Mutating an antibody against a Microbacterium oleivorans SH3 domain-containing protein

The target is an SH3 domain-containing protein from Microbacterium oleivorans, possibly just one domain of it: MVSLAKGAKVTIVDSYAGWRAVTSGTKTGWVLASAVTTAPAAATKITTTAVNLRTAASTSSAKITTLARGTTVTIKASSGKWFQVAVGTRTGWVHGDYLR

The starting antibody Fv, numbered sequentially along each chain, is: VH: EVQLQQSGPELVQPGASVKISCKTSGYTFTDDVMHWVKQSHGKSLEWIGGIDPDDGETSYKQSFKDKATLTVDKSSSTAYMELNSLTSEDSAVYYCATGNFAYWGQGTLVTVSA VL: DILLTQSPAILSVSPGERVSFSCRASQSVGNTLHWFQQRINGSPRLLIEYATQLQSGIPSRFSGSGSGTDFTLTINSVESEDIADYYCQQLDSKHFTFGSGTKLEIK

Structure prediction before any mutation:
């Protein structure tokens, strides 16, 4: 269970699964890498279908544009299952079911 | 550079119609909804409506539904707003805006005088 | 429609002062609130999107804060080029609305 990860793994931690287990025999040494709630670098995802970029995290909000399938987006924030993403000069919200 | 170039000022009589153009460049015209905004002298901004240039789908604020008609011409990357049955209350500066309001035209002054 | 109330209507400050603009929404809009500057005879210029995100090319003296119903635009050290009207806009619903505006005057 490393990419959804959990878990502090011991000591000489392999970066397998893209996660960082934090473990401390007597002290805290680090944070779960792949489960970090804060994106330390700009995280990206790719659209899995043509999907609307919206002004708010709701299907009742207005469309900004339609993103083609396979568009790389940068994650800025989240709210529920929605992600605020940047793509080119645009920022808006996309439902996470359409991102991988 | 994204540019939205609007047609020049209009001086018209009550009851007439006017068609304002918004010619775009520097981005793919069909990518973003084009919005239109009214600003009466000394007043705030009021959203009129928007058009998706890809399929022509429109939405309007209810008070403008019978006043404004939004269209596009994809071949010239130009959006249009027609205002009908003009009265003095329609005297205003009208803006086109796109990119989720990141880009604005320079405005078109419409003056309706008896 | 979501009403946006901006206060005060006029701010008059000296160069170098810190100034804050208030925008209150009649119902929660989450973070979906933009701030605009409009200089005399100019078009609106987007300063801040989504309450806090500074647009590219906007000076770092501008910042935004707030969420839900209460939002603030701040200029940390006002410059003469900041003479303008300032508007908030909500994009939470399909029928966008703008605030009534606050005029910034510089002595």
């Amino acid at each position: 269970m490393v990419s959804l990860a959990k878990g502090a793994k011991v000591t000489i931690v392999d970066s397998y699964a893209g996660w960082r287990a934090v473990t401390s025999g007597t002290k805290t040494g680090w944070v779960l890498a792949s489960a970090v709630t804060t994106a330390p670098a700009a995280a990206t995802k790719i659209t899995t279908t043509a999907v609307n970029l919206r002004t708010a995290a709701s299907t009742s909000s207005a469309k900004i544009t339609t993103l083609a399938r396979g568009t790389t987006v940068t994650i800025k924030a989240s709210s529920g299952k929605w992600f605020q993403v940047a793509v080119g000069t645009r920022t808006g919200w996309v439902h996470g079911d359409y991102l991988r | 550079e994204v540019q939205l170039q609007q047609s020049g000022p209009e001086l018209v009589q009550p009851g007439a119609s006017v068609k304002i153009s918004c010619k775009t460049s520097g981005y793919t015209f069909t990518d973003d909804v084009m919005h239109w905004v009214k600003q009466s002298h000394g007043k705030s901004l009021e959203w009129i409506g928007g058009i998706d240039p890809d399929d022509g789908e429109t939405s309007y604020k209810q008070s403008f539904k019978d006043k404004a008609t939004l269209t596009v011409d994809k071949s010239s990357s130009t959006a249009y707003m027609e205002l009908n049955s003009l009265t003095s209350e329609d005297s205003a500066v009208y803006y086109c805006a796109t990119g989720n309001f990141a880009y604005w035209g320079q405005g078109t002054l419409v003056t309706v005088s008896a | 429609d979501i009403l946006l109330t901006q206060s005060p209507a006029i701010l008059s400050v000296s160069p170098g002062e810190r100034v804050s603009f208030s925008c209150r929404a009649s119902q929660s809009v989450g973070n979906t609130l933009h701030w605009f500057q409009q200089r005399i005879n100019g078009s609106p210029r987007l300063l801040i999107e989504y309450a806090t995100q500074l647009q590219s090319g906007i000076p770092s003296r501008f910042s935004g804060s707030g969420s839900g119903t209460d939002f603030t635009l701040t200029i940390n050290s006002v410059e003469s080029e900041d003479i303008a009207d300032y508007y908030c806009q909500q994009l939470d619903s399909k029928h966008f609305t703008f605030g009534s505006g606050t005029k910034l005057e510089i002595k």

All structures here are predicted, and every binding outcome is computed from them rather than measured.

The first round combines heavy-chain D32->E and N100->F with light-chain K94->N. Under these mutations, predicted affinity for the target goes down. Neither the starting antibody nor the variant has a reliable placement on the target, so the drop can't be traced to a contact. The starting design remains the parent sequence.

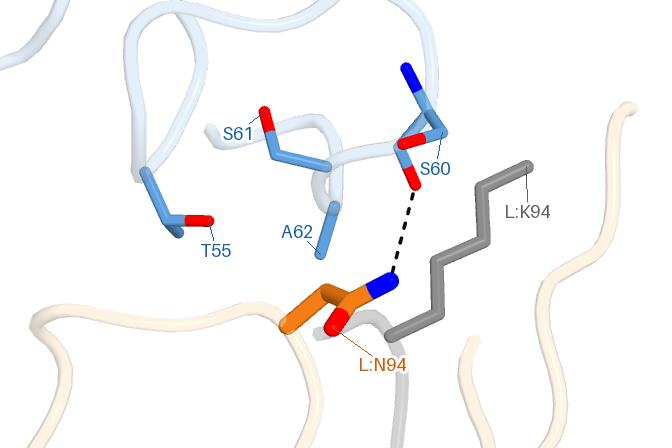
Light-chain K94->N near target T55, S60, S61 and A62, with the old side chain gray, the new one orange and the target's residues blue. In every panel, a dashed line is a polar contact in that particular model; the text follows the consensus of the predictions, so the two can differ.

Next come heavy-chain D52->E and light-chain Y50->R. Owing to this pair, the modelled complex weakens. One mutation lengthens an acid in CDR-H2, and the other replaces an aromatic ring in CDR-L2 with a flexible positive charge. The binding pose is still uncertain, and both are dropped.

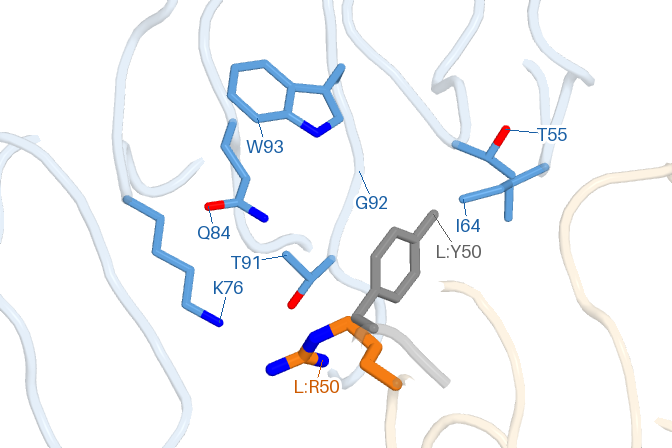
Light-chain Y50->R with target T55, Q84, T91 and W93.

Round three tries heavy-chain D31->E with light-chain Y50->H and K94->L. The set impairs predicted binding. Histidine keeps a smaller, more polar ring, while leucine removes a charge from CDR-L3, but without a trustworthy pose neither these nor the longer acid can be singled out.

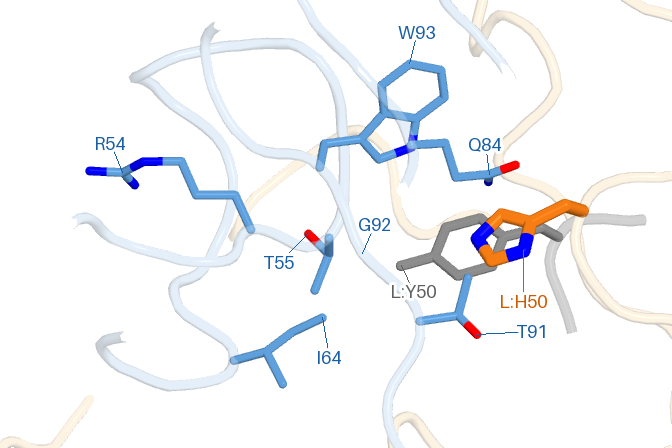
Light-chain Y50->H with target T55, Q84, T91 and W93.

If heavy-chain D31->G and V33->D go ahead along with light-chain Y50->I, the parent sequence is expected to be the better binder. These shift a negative charge along CDR-H1 and remove the ring from CDR-L2. The placement is again too doubtful to explain the result.

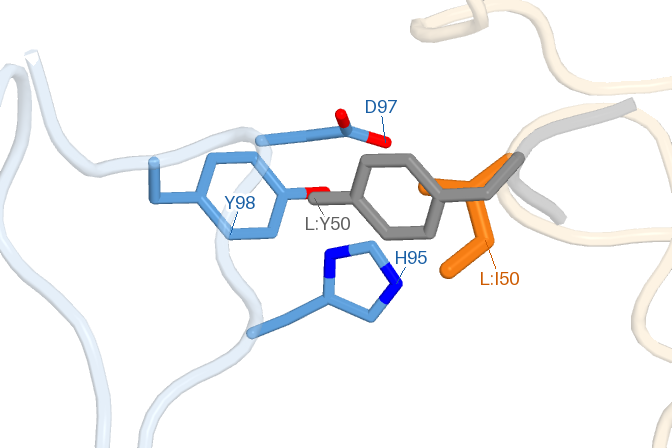
Light-chain Y50->I, with the old binder laid onto the new pose, near target H95, D97 and Y98.

Scoring heavy-chain Y103->M with light-chain Y50->F suggests essentially unchanged binding. Phenylalanine keeps the tyrosine ring and gives up only its hydroxyl, which may make it a gentler substitution than the earlier ones. There is still no dependable pose, and the parent sequence stays.

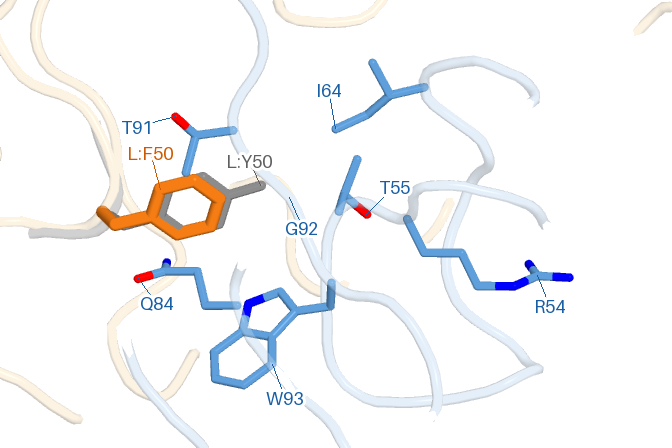
Light-chain Y50->F with target T55, Q84, T91 and W93.

Under heavy-chain D32->T alone, predicted affinity falls. This time the loss belongs to one position in CDR-H1. A small neutral hydroxyl side chain apparently can't stand in for aspartate, although the uncertain structures don't yet show why.

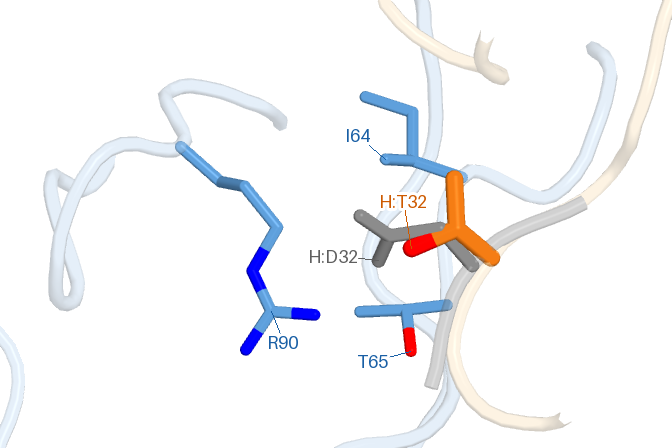
Heavy-chain D32->T with target I64, T65 and R90.

Round seven brings light-chain N31->K and Q55->K. Owing to the two lysines, the modelled complex strengthens, and the antibody now settles into a credible pose. Light-chain K31, in CDR-L1, has no lasting contact with the target, and K55, in CDR-L2, only grazes target T89. Such sparse contacts don't explain the gain or show which lysine matters. Both enter the parent sequence.

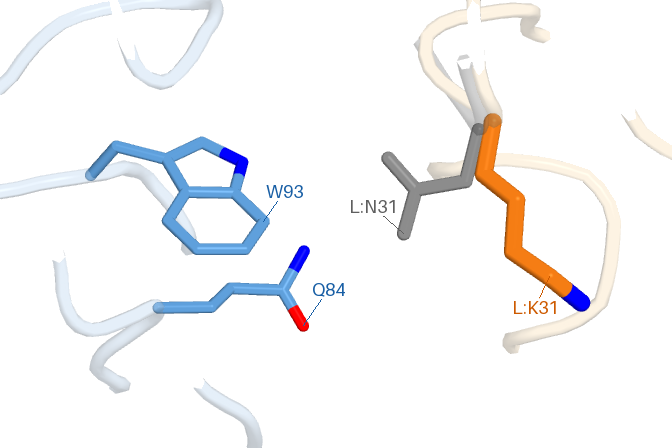
Light-chain N31->K with target Q84 and W93.

Heavy-chain D31->E and Y103->H with light-chain D92->I are worth a look, because together they improve predicted binding. Heavy-chain position 31 gives up its salt bridge to target R90, keeps its backbone hydrogen bond to target T65, and adds a backbone-to-backbone bond with target T66. Heavy-chain H103 still just brushes target T89, as light-chain I92 does target A56 and S61.

Elsewhere, heavy-chain D32 gains a hydrogen bond to target T65, and heavy-chain N100 gains one to the backbone of target T89. Light-chain E49 now bonds to target T91, while light-chain Y50 loses its bond to that residue's backbone. The benefit may come from this wider reseating, and all three mutations are carried forward.

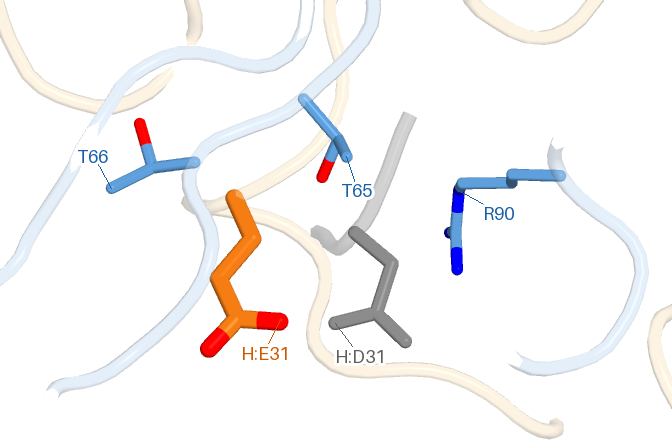
Heavy-chain D31->E with target T65, T66 and R90.

If heavy-chain D32->A and light-chain Y50->W go ahead, the parent sequence is predicted to be by far the better binder. In the parent, heavy-chain D32 hydrogen-bonds to target T65 and forms a salt bridge with target R90. Light-chain Y50 bonds to the backbone of target T55 and lies against target T55, T91, G92 and W93. Alanine can make neither of the aspartate's interactions, and tryptophan may be too bulky for the tyrosine's space. The variant loses its reliable pose, and either mutation could be responsible.

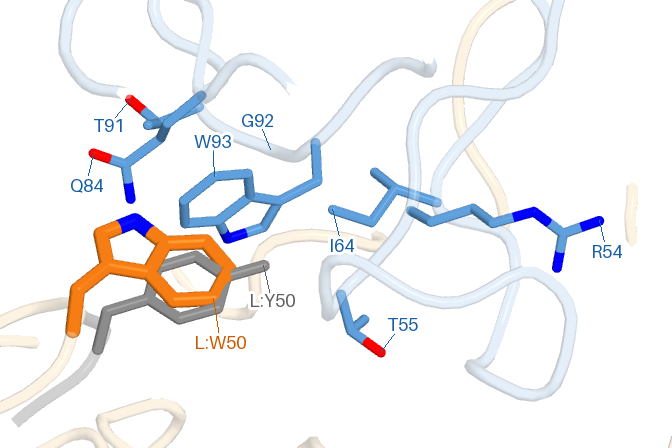
Light-chain Y50->W with target T55, T91, G92 and W93.

Scoring heavy-chain D32->S with light-chain K55->S suggests much poorer binding. Heavy-chain S32 loses the hydrogen bond and salt bridge, and only skims target I64, T65 and R90. Light-chain K55 reaches the backbone of target T89 in the parent sequence, but the short serine has no stable contact. Heavy-chain N100 also lets go of that backbone. The effects can't be separated, though with glutamate, threonine, alanine and serine all appearing in poorer variants, heavy-chain position 32 seems to need both the charge and the length of aspartate.

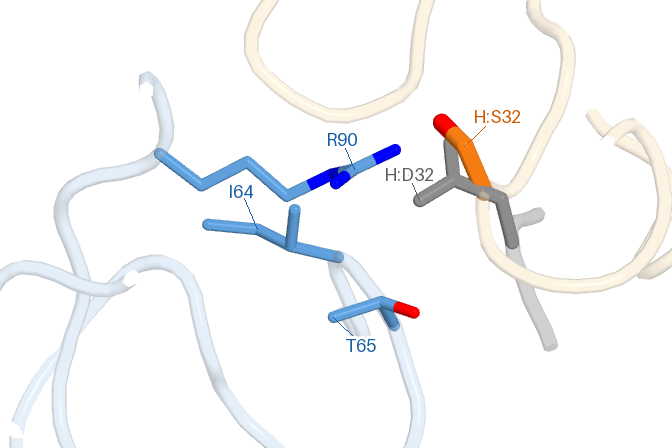
Heavy-chain D32->S with target I64, T65 and R90.

Under heavy-chain G99->E, predicted affinity drops sharply. This CDR-H3 glycine makes only glancing contact with target I64, yet replacing it leaves the antibody without a dependable placement. There may be no room for a side chain here, or the loop may need a backbone shape that glycine adopts most easily.

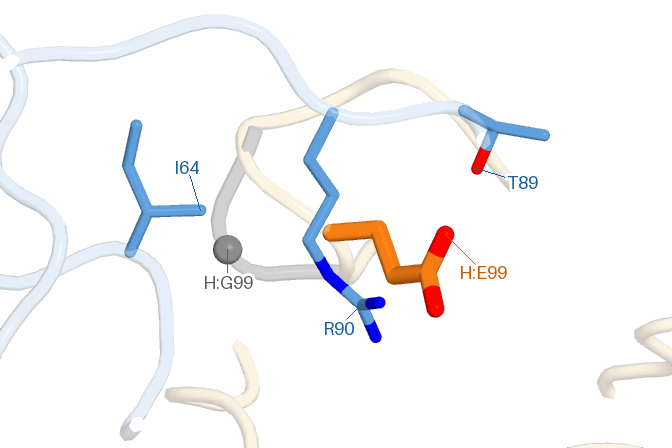
Heavy-chain G99->E, with the variant laid onto the earlier design's pose, near target I64, T89 and R90.

With heavy-chain E31->L and light-chain Y50->F, the modelled complex stays about as strong as before. Heavy-chain L31 keeps the bonds to target T65 and T66, which use its backbone and need no acid. Light-chain F50 loses the hydrogen bond to target T55 and its packing with target T55 and W93, but still rests against target T91 and G92.

Light-chain T32 moves into contact with target T55, perhaps compensating, while heavy-chain N100 loses its packing with target I64 and light-chain E49 its bond to target T91. The tyrosine hydroxyl looks dispensable in this combination, but the parent sequence is unchanged.

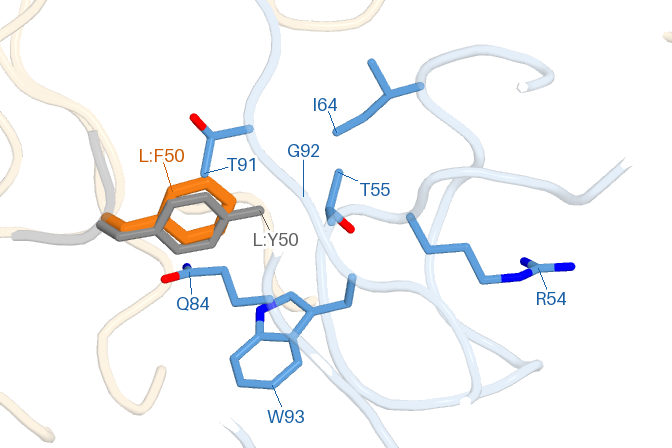
Light-chain Y50->F with target T55, T91, G92 and W93.

Heavy-chain D54->E and A102->L are worth a look, because they improve predicted binding. Heavy-chain position 54, in CDR-H2, stays clear of the target with either acid. In CDR-H3, alanine has no regular contact, whereas leucine reaches target T89 and can cover some of its nonpolar surface. That is a plausible source of the gain, though leucine isn't tested alone. Both mutations join the parent sequence.

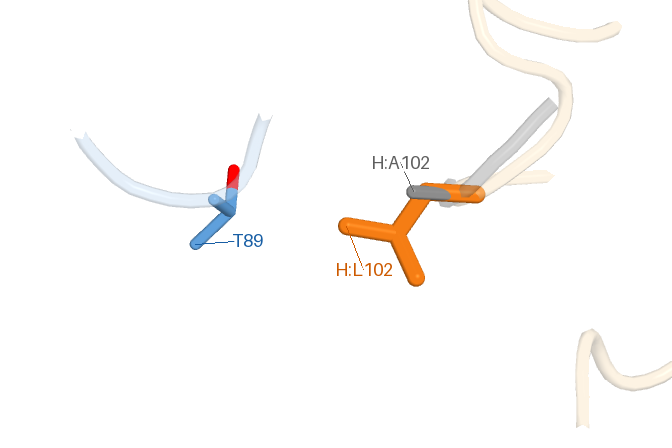
Heavy-chain A102->L with target T89.

If heavy-chain G99->D and L102->V go ahead, the parent sequence is expected to bind far better than the variant. The pose becomes unreliable again. Valine may be too short to reach target T89 as leucine does, and aspartate adds bulk and charge beside target I64. The result echoes heavy-chain G99->E, but the two mutations can't be judged separately.

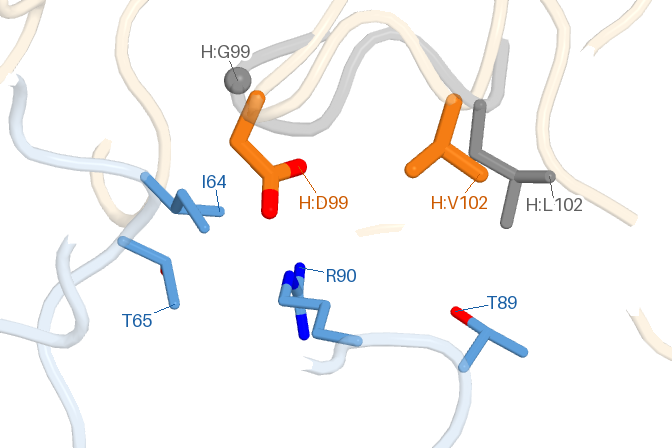
Heavy-chain G99->D and L102->V, with the variant laid onto the earlier design's pose, near target I64, T65, T89 and R90.

Scoring heavy-chain E31->H with light-chain Y50->L suggests much weaker binding. Heavy-chain H31 preserves the backbone bonds to target T65 and T66. The visible loss is at light-chain position 50, where tyrosine bonds to the backbone of target T55 and spreads across target T55, Q84, T91, G92 and W93, while leucine meets only T91. Since phenylalanine appears tolerated, a flat ring of about that size probably suits this surface, although histidine's part in the drop is unknown.

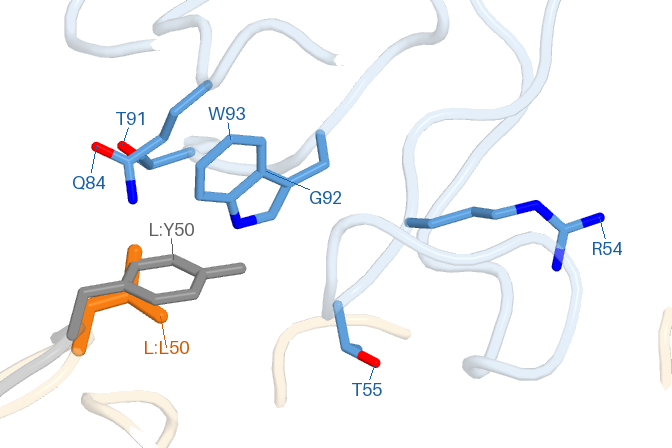
Light-chain Y50->L with target T55, Q84, T91, G92 and W93.

Under light-chain L91->F, I92->V and K94->Q, all in CDR-L3, predicted affinity goes down. Light-chain F91 keeps its backbone bond and packing with target T55 and also reaches target I64. Light-chain V92 remains at the fringe, near target T55, A56 and S61. Light-chain Q94 removes a positive charge that sits close to target R54, which ought to help, but it touches only target A62, where lysine lies along S60, S61 and A62. The lost packing may outweigh the relief from repulsion, or the new ring may fit poorly. None of the three is kept.

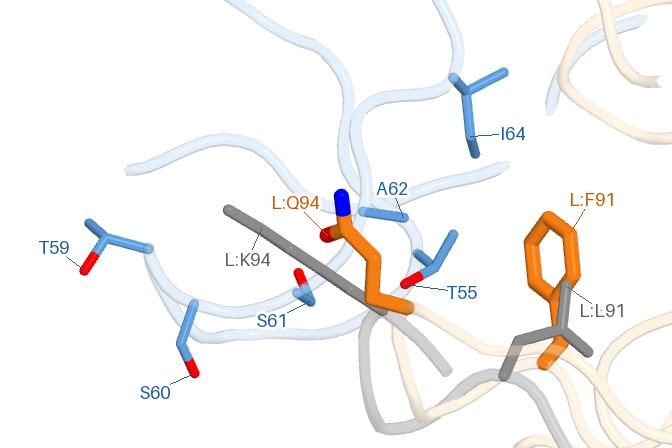
Light-chain K94->Q and L91->F with target T55, S60, S61, A62 and I64.

Owing to heavy-chain E31->R, the modelled complex strengthens. Arginine makes the same backbone bonds to target T65 and T66 as glutamate, so the contacts don't explain the improvement from this charge reversal. They do show that those bonds survive very different side chains. Heavy-chain R31 becomes part of the parent sequence.

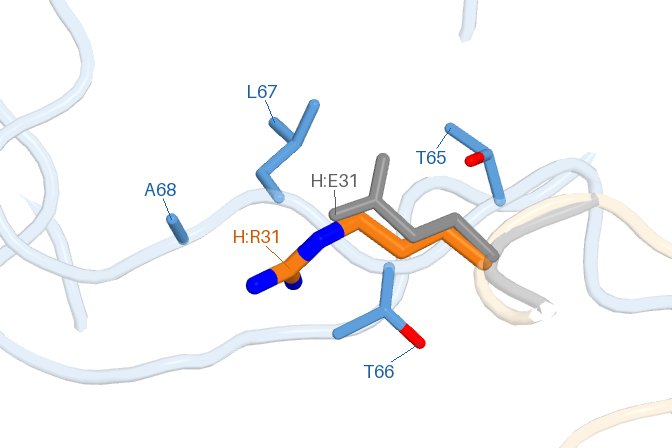
Heavy-chain E31->R with target T65, T66, L67 and A68.

Light-chain F96->N is worth a look, because it hardly moves predicted binding. The CDR-L3 phenylalanine sits against target T55 and A62, while asparagine has no persistent contact, and light-chain K94 also slips away from target A62. That packing apparently contributes less than its appearance suggests. With no gain, the phenylalanine stays.

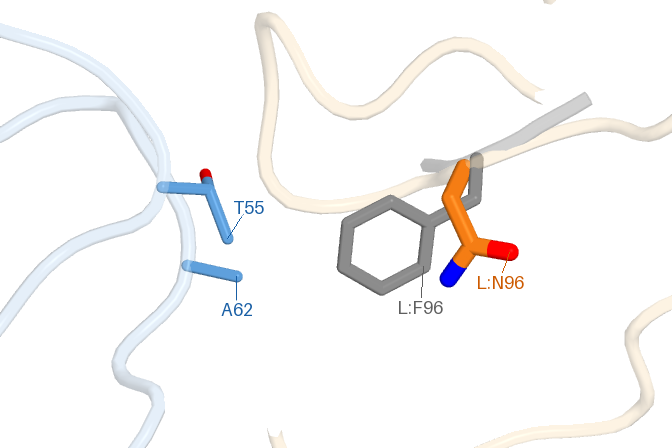
Light-chain F96->N with target T55 and A62.

The best design overall comes from round seventeen. It carries heavy-chain D31->R, D54->E, A102->L and Y103->H, and light-chain N31->K, Q55->K and D92->I. It has a confidently modelled interface and is predicted to bind far better than the starting antibody: VH: EVQLQQSGPELVQPGASVKISCKTSGYTFTRDVMHWVKQSHGKSLEWIGGIDPEDGETSYKQSFKDKATLTVDKSSSTAYMELNSLTSEDSAVYYCATGNFLHWGQGTLVTVSA VL: DILLTQSPAILSVSPGERVSFSCRASQSVGKTLHWFQQRINGSPRLLIEYATQLKSGIPSRFSGSGSGTDFTLTINSVESEDIADYYCQQLISKHFTFGSGTKLEIK

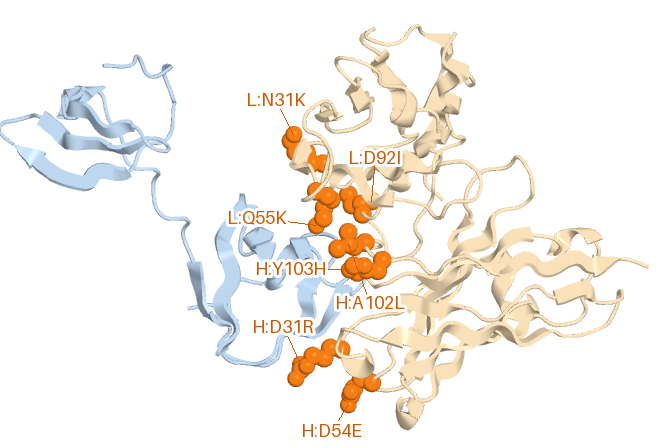
The whole final complex, with the target pale blue, the binder pale orange and the side chains that differ from the start shown as orange spheres.

For this target, the predictions favor a CDR-H1 that hydrogen-bonds along the strand from target I64 to T66. Heavy-chain positions 31 and 33 do this through their backbones, with arginine the best side chain tried at 31 and V33 also resting against target K63. Aspartate is favored at heavy-chain 32, where it engages target T65 and R90. Heavy-chain D52 supplies another salt bridge, to target K63, though it is never tested alone.

Around target T89, the favored arrangement has heavy-chain N100 and light-chain K55 donating hydrogen bonds to the backbone, with heavy-chain L102 providing a nonpolar surface. At light-chain 50, the predictions favor tyrosine or phenylalanine against target T91 and G92, flanked in the best design by light-chain E49 and Q53, which bond to target T91 and Q84. In CDR-L3, light-chain L91 holds target T55 and the long side chain of K94 follows the target loop from S60 to A62, while the ring of F96 appears optional.

The predictions argue against replacing heavy-chain D32 or putting an acidic side chain at heavy-chain G99. With less certainty, because these mutations always come with others, they also disfavor a larger ring, a smaller ring or a nonaromatic residue at light-chain 50, and shorter side chains at light-chain 55, light-chain 94 and heavy-chain 102.